The target is a TIGR03618 family F420-dependent PPOX class oxidoreductase from a Dehalococcoidia bacterium.

Target sequence: MAELSEDARHLLEEPNLASFVTLMKDGTPHVTPTWVDHDGTHVLINTVVGHQKALNVERNKHVAVMVMDRSNGGRYVQVRGRVVEIIGGQVAFDSIEKLSQKYRGASYPRREGEERLMLKILPEHITGQGGGRGRGGSRWGQAS

Starting binder sequence: VSIKELLKDIEEAKAIIQSLLLSGNPKNINKAVDYLEEWDKLIKKGEVTEEQKRVFEELREMI

Here is the predicted structure of the unmutated complex.
Amino acid sequence: MAELSEDARHLLEEPNLASFVTLMKDGTPHVTPTWVDHDGTHVLINTVVGHQKALNVERNKHVAVMVMDRSNGGRYVQVRGRVVEIIGGQVAFDSIEKLSQKYRGASYPRREGEERLMLKILPEHITGQGGGRGRGGSRWGQAS
Amino acid sequence: VSIKELLKDIEEAKAIIQSLLLSGNPKNINKAVDYLEEWDKLIKKGEVTEEQKRVFEELREMI
């Protein structure tokens, strides 16, 4: 198990898109951009019953998530890990509602027949670069 | 521009809506979601091709 650093948590909290990688039945990668969140310990991805990433993680729990700062491509994190829980119902809906507010500033409209799933991803390996910009403490040493 | 008009060229419709979803701008993302909601209404009415339905699901996977 690896722990999310403060910088990793901030990247996940900011409205940066994630690249979410799952494995197809034949072992080849499937990757799409999607919304992302965290709970302090896990990376959280929301999906829908029947979508490809949901089908893939039911079969194979190994996943990767990469999040790049939308304003600074030198600031990113890659998390490799496992889906340890798949949670439906109100928990999944509350998750997509939070994501909707984060990314679009509006409530997620329920769609008849849509069943949401929250994927809890336990990090096993974390790599990346902290921000390359001068983000020091409150007032000292900040350049340009 | 209506979703019906956009769907006359499915590749162009995909490109436009995908660009809005990936823009990182809430106004653009909301516009994409509005397009997807109107597209879904056409699906529910049976007024789309199978290809149009598949492209809709691809775009939905991004949110």

All structures and binding effects described here come from computational prediction, and none has been measured.

## Variant 1: N30S

Asn30, in the binder's third helix, lies against the target's Arg104 and hydrogen-bonds to both its side chain and its backbone. What happens when the shorter serine takes its place?

Result: Predicted binding is essentially unchanged. Ser30 still touches and hydrogen-bonds to Arg104 but loses the bond to its backbone, which therefore seems dispensable. The starting design remains the reference, the best design so far and the basis for the next variant.

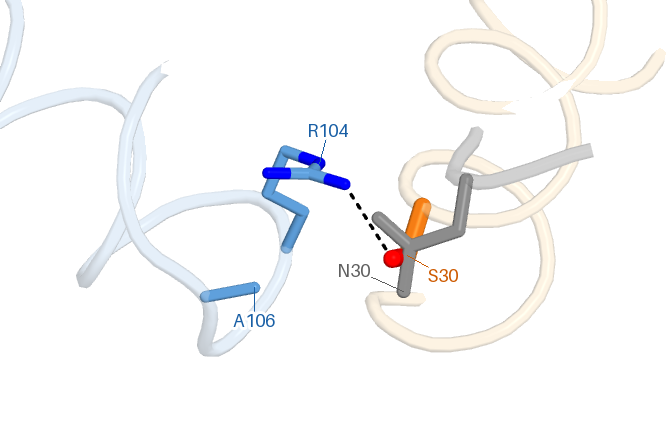
N30S beside the target's Arg104 and Ala106, with the old side chain gray, the new one orange and target residues blue. Each close-up shows one of several predicted models, with close polar atoms joined by dashes; the description keeps to bonds found in a majority of the models.

## Variant 2: N30D/E61K

Binder Asn30, next to the target's Arg104, becomes acidic. Glu61, in the binder's fourth helix, becomes basic; it touches target His51 and forms backbone-mediated hydrogen bonds with Gln52 and Lys53. How does the complex respond to these charges?

Result: The predicted effect is negative, and the variant cannot be placed on the target with confidence. Lys61 might be repelled by the target's Lys53, but neither replacement can be singled out. The reference stays.

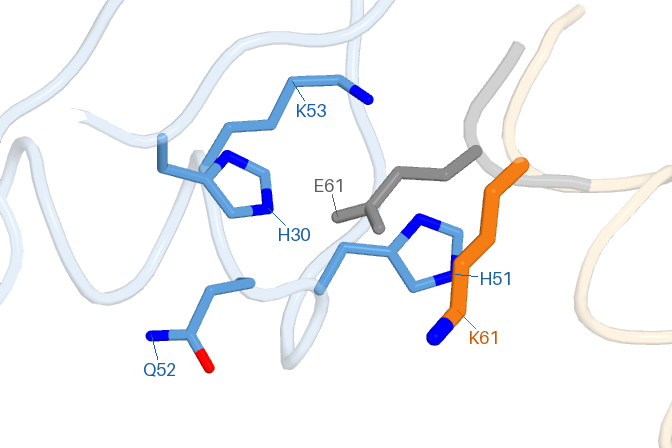
E61K with the target's His30, His51, Gln52 and Lys53.

## Variant 3: F56Y/R60D

In the binder's fourth helix, Phe56 rests against the target's loop residue Arg111. Binder Arg60 hydrogen-bonds to target Tyr108 and forms a salt bridge with Glu114, while lying near Arg111 and Arg116. What follows from adding a hydroxyl at 56 and reversing the charge at 60?

Result: Predicted binding is greatly improved. Tyr56 hydrogen-bonds to Arg111, and Asp60 forms a salt bridge with it, while binder Asp40 loses its own. Binder Lys44 gains a hydrogen bond to the backbone of target Glu112. Easing the crowding of positive charges probably outweighs putting Asp60 near Glu114, though this variant cannot separate the two replacements. It becomes the reference.

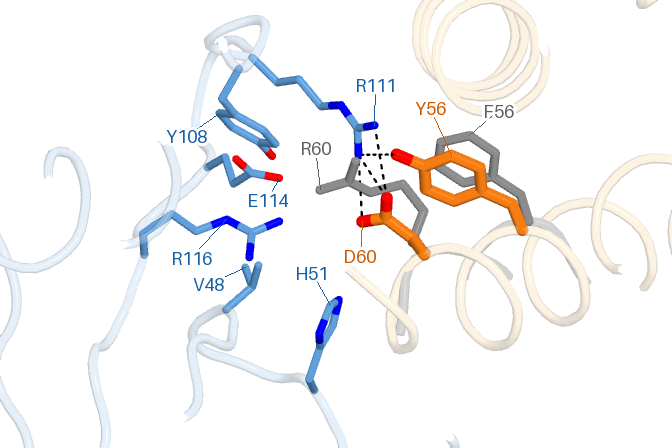
F56Y/R60D among the target's His51, Tyr108, Arg111, Glu114 and Arg116.

## Variant 4: E37V

Glu37, in the binder's third helix, touches the target's loop residue Pro109. How does a compact, nonpolar valine compare here?

Result: The replacement is predicted to stabilize the complex. Val37 contacts both Pro109 and Arg111. A proline ring and the hydrocarbon stem of an arginine plausibly suit valine better than they suit a carboxylate, which prefers to stay in water. E37V is carried into the new reference.

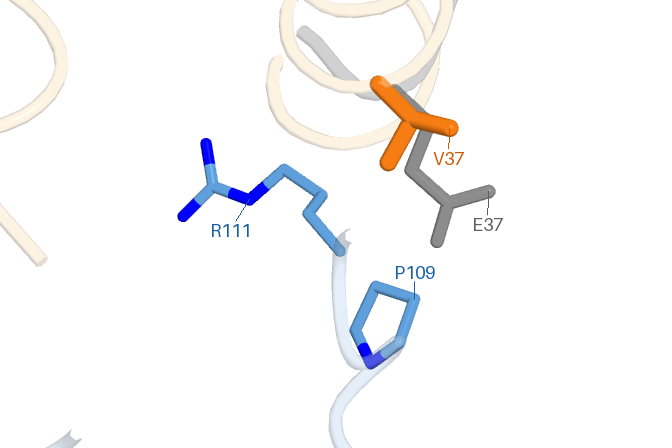
E37V beside the target's Pro109 and Arg111.

## Variant 5: N30K/L36F/E61D

Binder Asn30 hydrogen-bonds to the target's Arg104, and Leu36 only grazes Arg111. Binder Glu61 lies against target His51 and Gln52, and in this reference also forms a salt bridge with Lys53. What do a lysine, an aromatic ring and a shorter acid do together?

Result: This is a much poorer predicted binder. Lys30 brings positive charge next to Arg104 and makes no hydrogen bond to it, while Phe36 remains peripheral. Asp61 keeps only a backbone hydrogen bond to Lys53. Repulsion at 30 and insufficient reach at 61 are both plausible causes. The reference is retained.

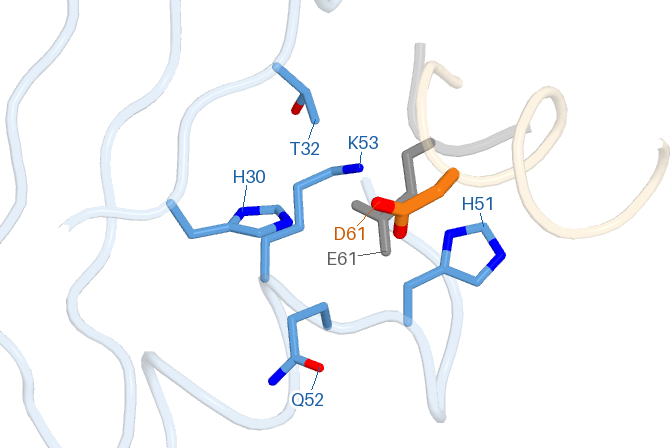
E61D with the target's His30, Thr32, His51, Gln52 and Lys53.

## Variant 6: L22V/I63S

Leu22, in the binder's second helix, touches the target's Leu17 and Pro33. The binder's last residue, Ile63, sits against target Trp35 and hydrogen-bonds through its backbone to Arg116. What is the effect of shrinking both?

Result: Predicted binding is reduced. Val22 reaches Leu17 but not Pro33. Ser63 still touches Trp35, but its backbone bonds to target Thr34 instead of Arg116. Less hydrophobic surface at either position could account for the decline, and neither replacement is kept.

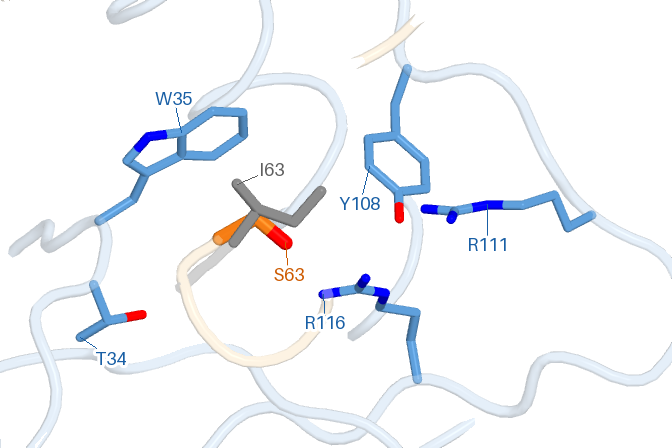
I63S with the target's Thr34, Trp35, Tyr108, Arg111 and Arg116.

## Variant 7: N30A/D40Q/M62Q

Binder Asn30 hydrogen-bonds to the target's Arg104, Asp40 lies against Arg111, and Met62 touches Pro33 on a target strand. How do an alanine and two glutamines fare?

Result: The predicted effect is roughly neutral. Each new residue touches the same partner as before. Ala30 makes no hydrogen bond, but binder Asp34 gains a salt bridge with Arg104, and the backbone of Gln62 bonds to target Thr34. These positions appear tolerant, although gains and losses may be cancelling. The reference does not change.

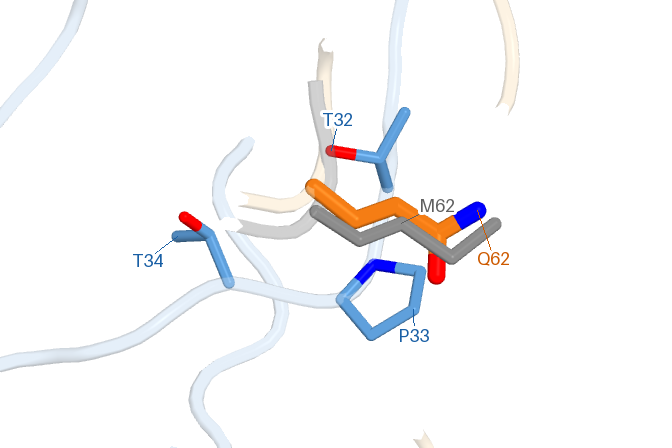
M62Q beside the target's Thr32, Pro33 and Thr34.

## Variant 8: P26K

Pro26, early in the binder's third helix, rests on the target's Arg104. What does a long, flexible lysine do in place of this rigid ring?

Result: Predicted binding stays about level. Lys26 keeps the Arg104 contact and also reaches target Tyr103. Its flexibility may let the charged tip avoid the arginine, but the added contact brings no evident benefit. The reference keeps proline.

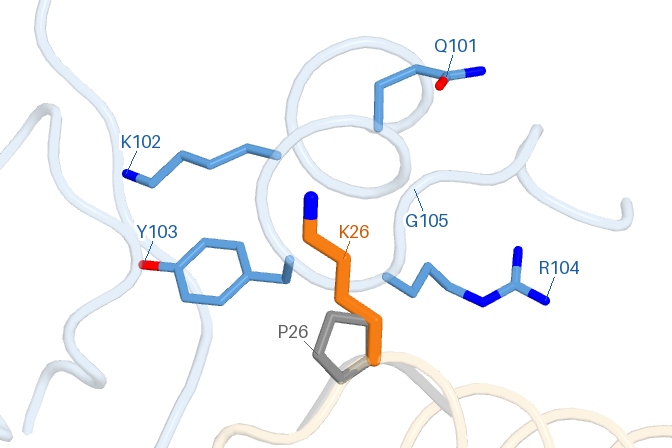
P26K alongside the target's Gln101 through Gly105.

## Variant 9: D9S/P26K/N30S

Binder Asp9 lies in a loop with no consistent target contact. Binder Pro26 and Asn30 both touch the target's Arg104, and their replacements have each appeared alone. What happens when all three change at once?

Result: The predicted effect is positive. Ser9 makes no consistent contact either, Lys26 touches Arg104, and Ser30 hydrogen-bonds to it. Nearby, binder Asp34 forms a salt bridge with Arg104 and Val33 reaches target Trp35, while Leu22 loses target Leu17. The helix may sit more favorably, but the contacts do not tie the gain to one replacement. All three enter the new reference.

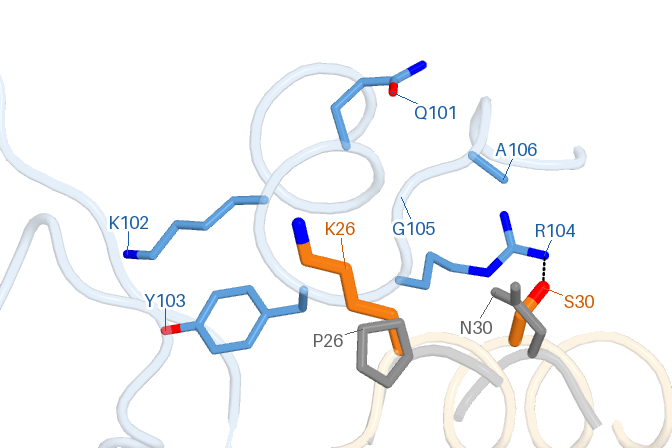
P26K/N30S alongside the target's Gln101 through Ala106, including Arg104.

## Variant 10: S30W/L36E

Binder Ser30 hydrogen-bonds to the target's Arg104, while Leu36 makes only marginal contact with Arg111. How does the complex take a large aromatic ring at 30 and an acid at 36?

Result: The pair is predicted to destabilize the complex strongly, and no reliable binding arrangement emerges. Tryptophan may be too bulky beside Arg104, or replacing the leucine may disturb the binder's own hydrophobic packing. The reference stands.

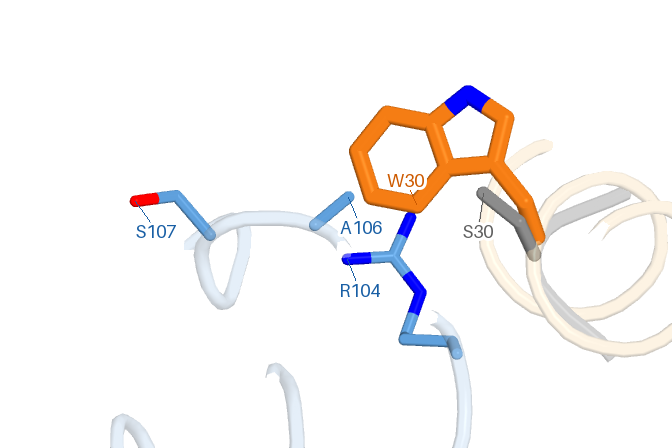
S30W, overlaid on the earlier design's pose, with the target's Arg104, Ala106 and Ser107.

## Variant 11: K44L

Lys44, in the binder's third helix, lies against the target's Glu112 and hydrogen-bonds to its backbone. What changes with a nonpolar leucine?

Result: The variant is a poorer predicted binder. Leu44 hardly reaches Glu112, and its side chain cannot donate a hydrogen bond. This acidic stretch of target loop seems to prefer a long, positively charged donor. Lys44 stays in the reference.

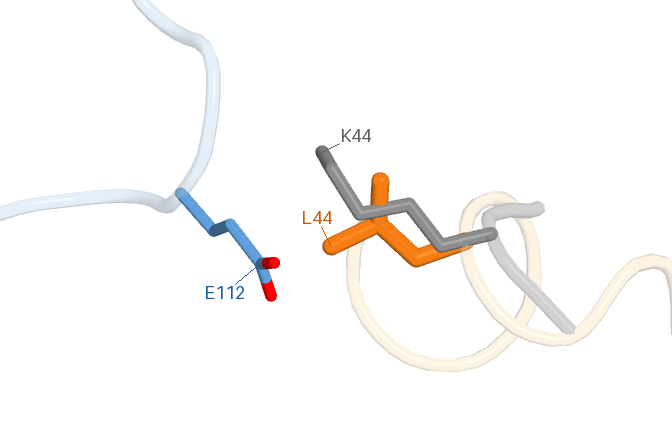
K44L beside the target's Glu112.

## Variant 12: D40V/K44D

Binder Asp40 touches the target's Arg111, and Lys44, a helical turn away, bonds to the backbone of Glu112. What comes of removing the first charge and reversing the second?

Result: Predicted binding is sharply reduced. Val40 still touches Arg111, but Asp44 has no lasting target contact. A short acid cannot supply lysine's hydrogen bond and may be repelled by Glu112. That fits the K44L outcome, though Val40 may share responsibility. Neither replacement is adopted.

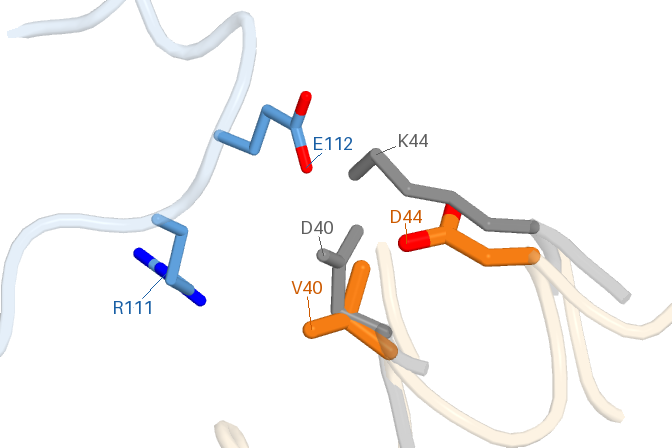
D40V/K44D with the target's Arg111 and Glu112.

## Variant 13: M62Q

Binder Met62 touches the target's Pro33 and, in this reference, hydrogen-bonds through its backbone to Thr34. What does glutamine do here on its own?

Result: Predicted binding is much the same. Gln62 preserves both interactions, presumably because it is similar in length and the hydrogen bond belongs to the main chain. The reference keeps methionine.

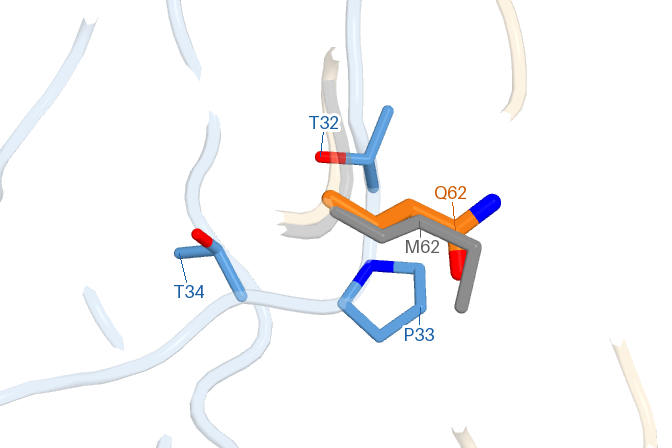
M62Q with the target's Thr32, Pro33 and Thr34.

## Variant 14: D60R

Binder Asp60 forms a salt bridge with the target's Arg111, and touches and hydrogen-bonds to His51. What happens if the original arginine returns while Tyr56 stays?

Result: The predicted effect is strongly negative. Arg60 recovers its bonds to target Tyr108 and Glu114, but again lies near Arg111 and Arg116. Binder Val37 loses Arg111, and Lys44 loses its bond to Glu112. This single replacement shows that aspartate matters to the prediction, probably because it complements a mostly positive patch. The reference retains Asp60.

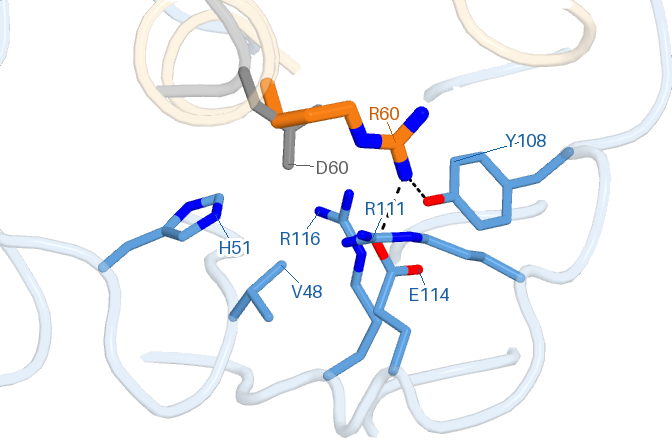
D60R among the target's His51, Tyr108, Arg111, Glu114 and Arg116.

## Variant 15: K26R/V33I/I63L

Binder Lys26 touches the target's Arg104, and Val33 contacts Trp35, Arg104 and Pro109. Binder Ile63 lies on Trp35, with its backbone bonded to Arg116. What do three chemically conservative replacements produce?

Result: There is little change in predicted binding. Ile33 and Leu63 keep the existing contacts. Arg26 adds contact with target Gly105 and a hydrogen bond to the backbone of Lys102, while binder Asp34 loses its salt bridge with Arg104. These shifts may offset one another, and the reference is unaltered.

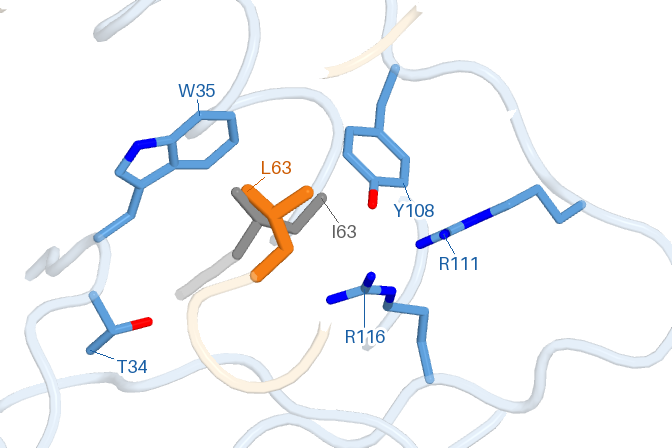
I63L with the target's Thr34, Trp35, Tyr108, Arg111 and Arg116.

## Variant 16: L21H/D40E/E61V

Binder Leu21 brushes the target's Leu17, and Asp40 touches Arg111. Binder Glu61 engages target His51, Gln52 and Lys53, the last through a salt bridge as well as its backbone. How do histidine, a longer acid and valine perform together?

Result: The variant is a far poorer predicted binder, and its placement on the target is uncertain. Valine cannot reproduce the polar side-chain interactions of Glu61, which is a plausible cause, but the other replacements cannot be excluded. The reference stays.

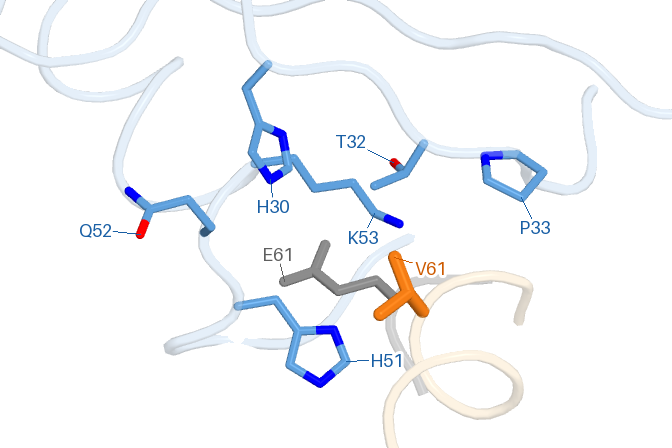
E61V with the target's His30, Thr32, Pro33, His51, Gln52 and Lys53.

## Variant 17: I63S

Binder Ile63 rests on the target's Trp35 and bonds through its backbone to Arg116. What does serine do when Leu22 is left in place?

Result: The replacement is predicted to destabilize the complex. Ser63 again touches Trp35 and trades the Arg116 bond for one to Thr34, while binder Val33 loses Trp35. Since leucine was tolerated in combination, a sizeable nonpolar side chain probably suits the tryptophan ring best. The reference keeps Ile63.

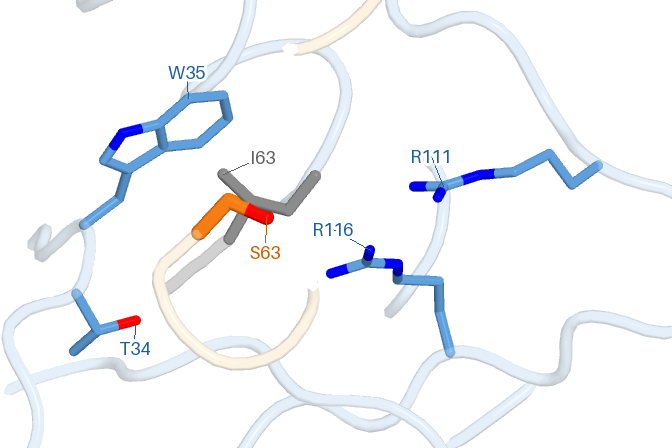
I63S with the target's Thr34, Trp35, Arg111 and Arg116.

## What the predictions favor

The best design overall is variant 9, which carries D9S/P26K/N30S/E37V/F56Y/R60D. It is a far better predicted binder than the starting design, and its interface is modelled with confidence.

Final binder sequence: VSIKELLKSIEEAKAIIQSLLLSGNKKNISKAVDYLVEWDKLIKKGEVTEEQKRVYEELDEMI

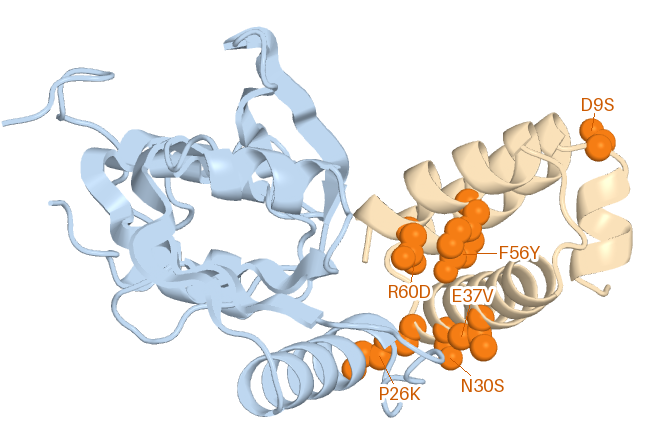
The final complex, with the target pale blue, the binder pale orange and side chains that differ from the start as orange spheres.

The predictions favor a binder that complements the target loop around Arg111. The clearest preferences, each supported by a single replacement, are aspartate over arginine at binder position 60, valine over glutamate at 37 against target Pro109 and Arg111, and lysine over leucine at 44 beside Glu112. Binder Tyr56 adds a hydrogen bond to Arg111, though its separate value is untested.

Around the target's Arg104, binder residues 26, 29, 30 and 33 provide packing and Asp34 a salt bridge. Small, neutral side chains suit position 30, while 26 accepts proline, lysine or arginine. At the binder's end, the predictions favor isoleucine or leucine at 63 against target Trp35, and accept methionine or glutamine at 62. Binder Leu22 and Gly24 extend the interface to target Pro33 and Arg70.

The predictions argue against arginine at binder position 60, loss of the lysine at 44 and serine at 63. They also suggest keeping Glu61 for the target's His51, Gln52 and Lys53, and avoiding charged or bulky residues at 30, although these last two lessons rest only on variants with several replacements.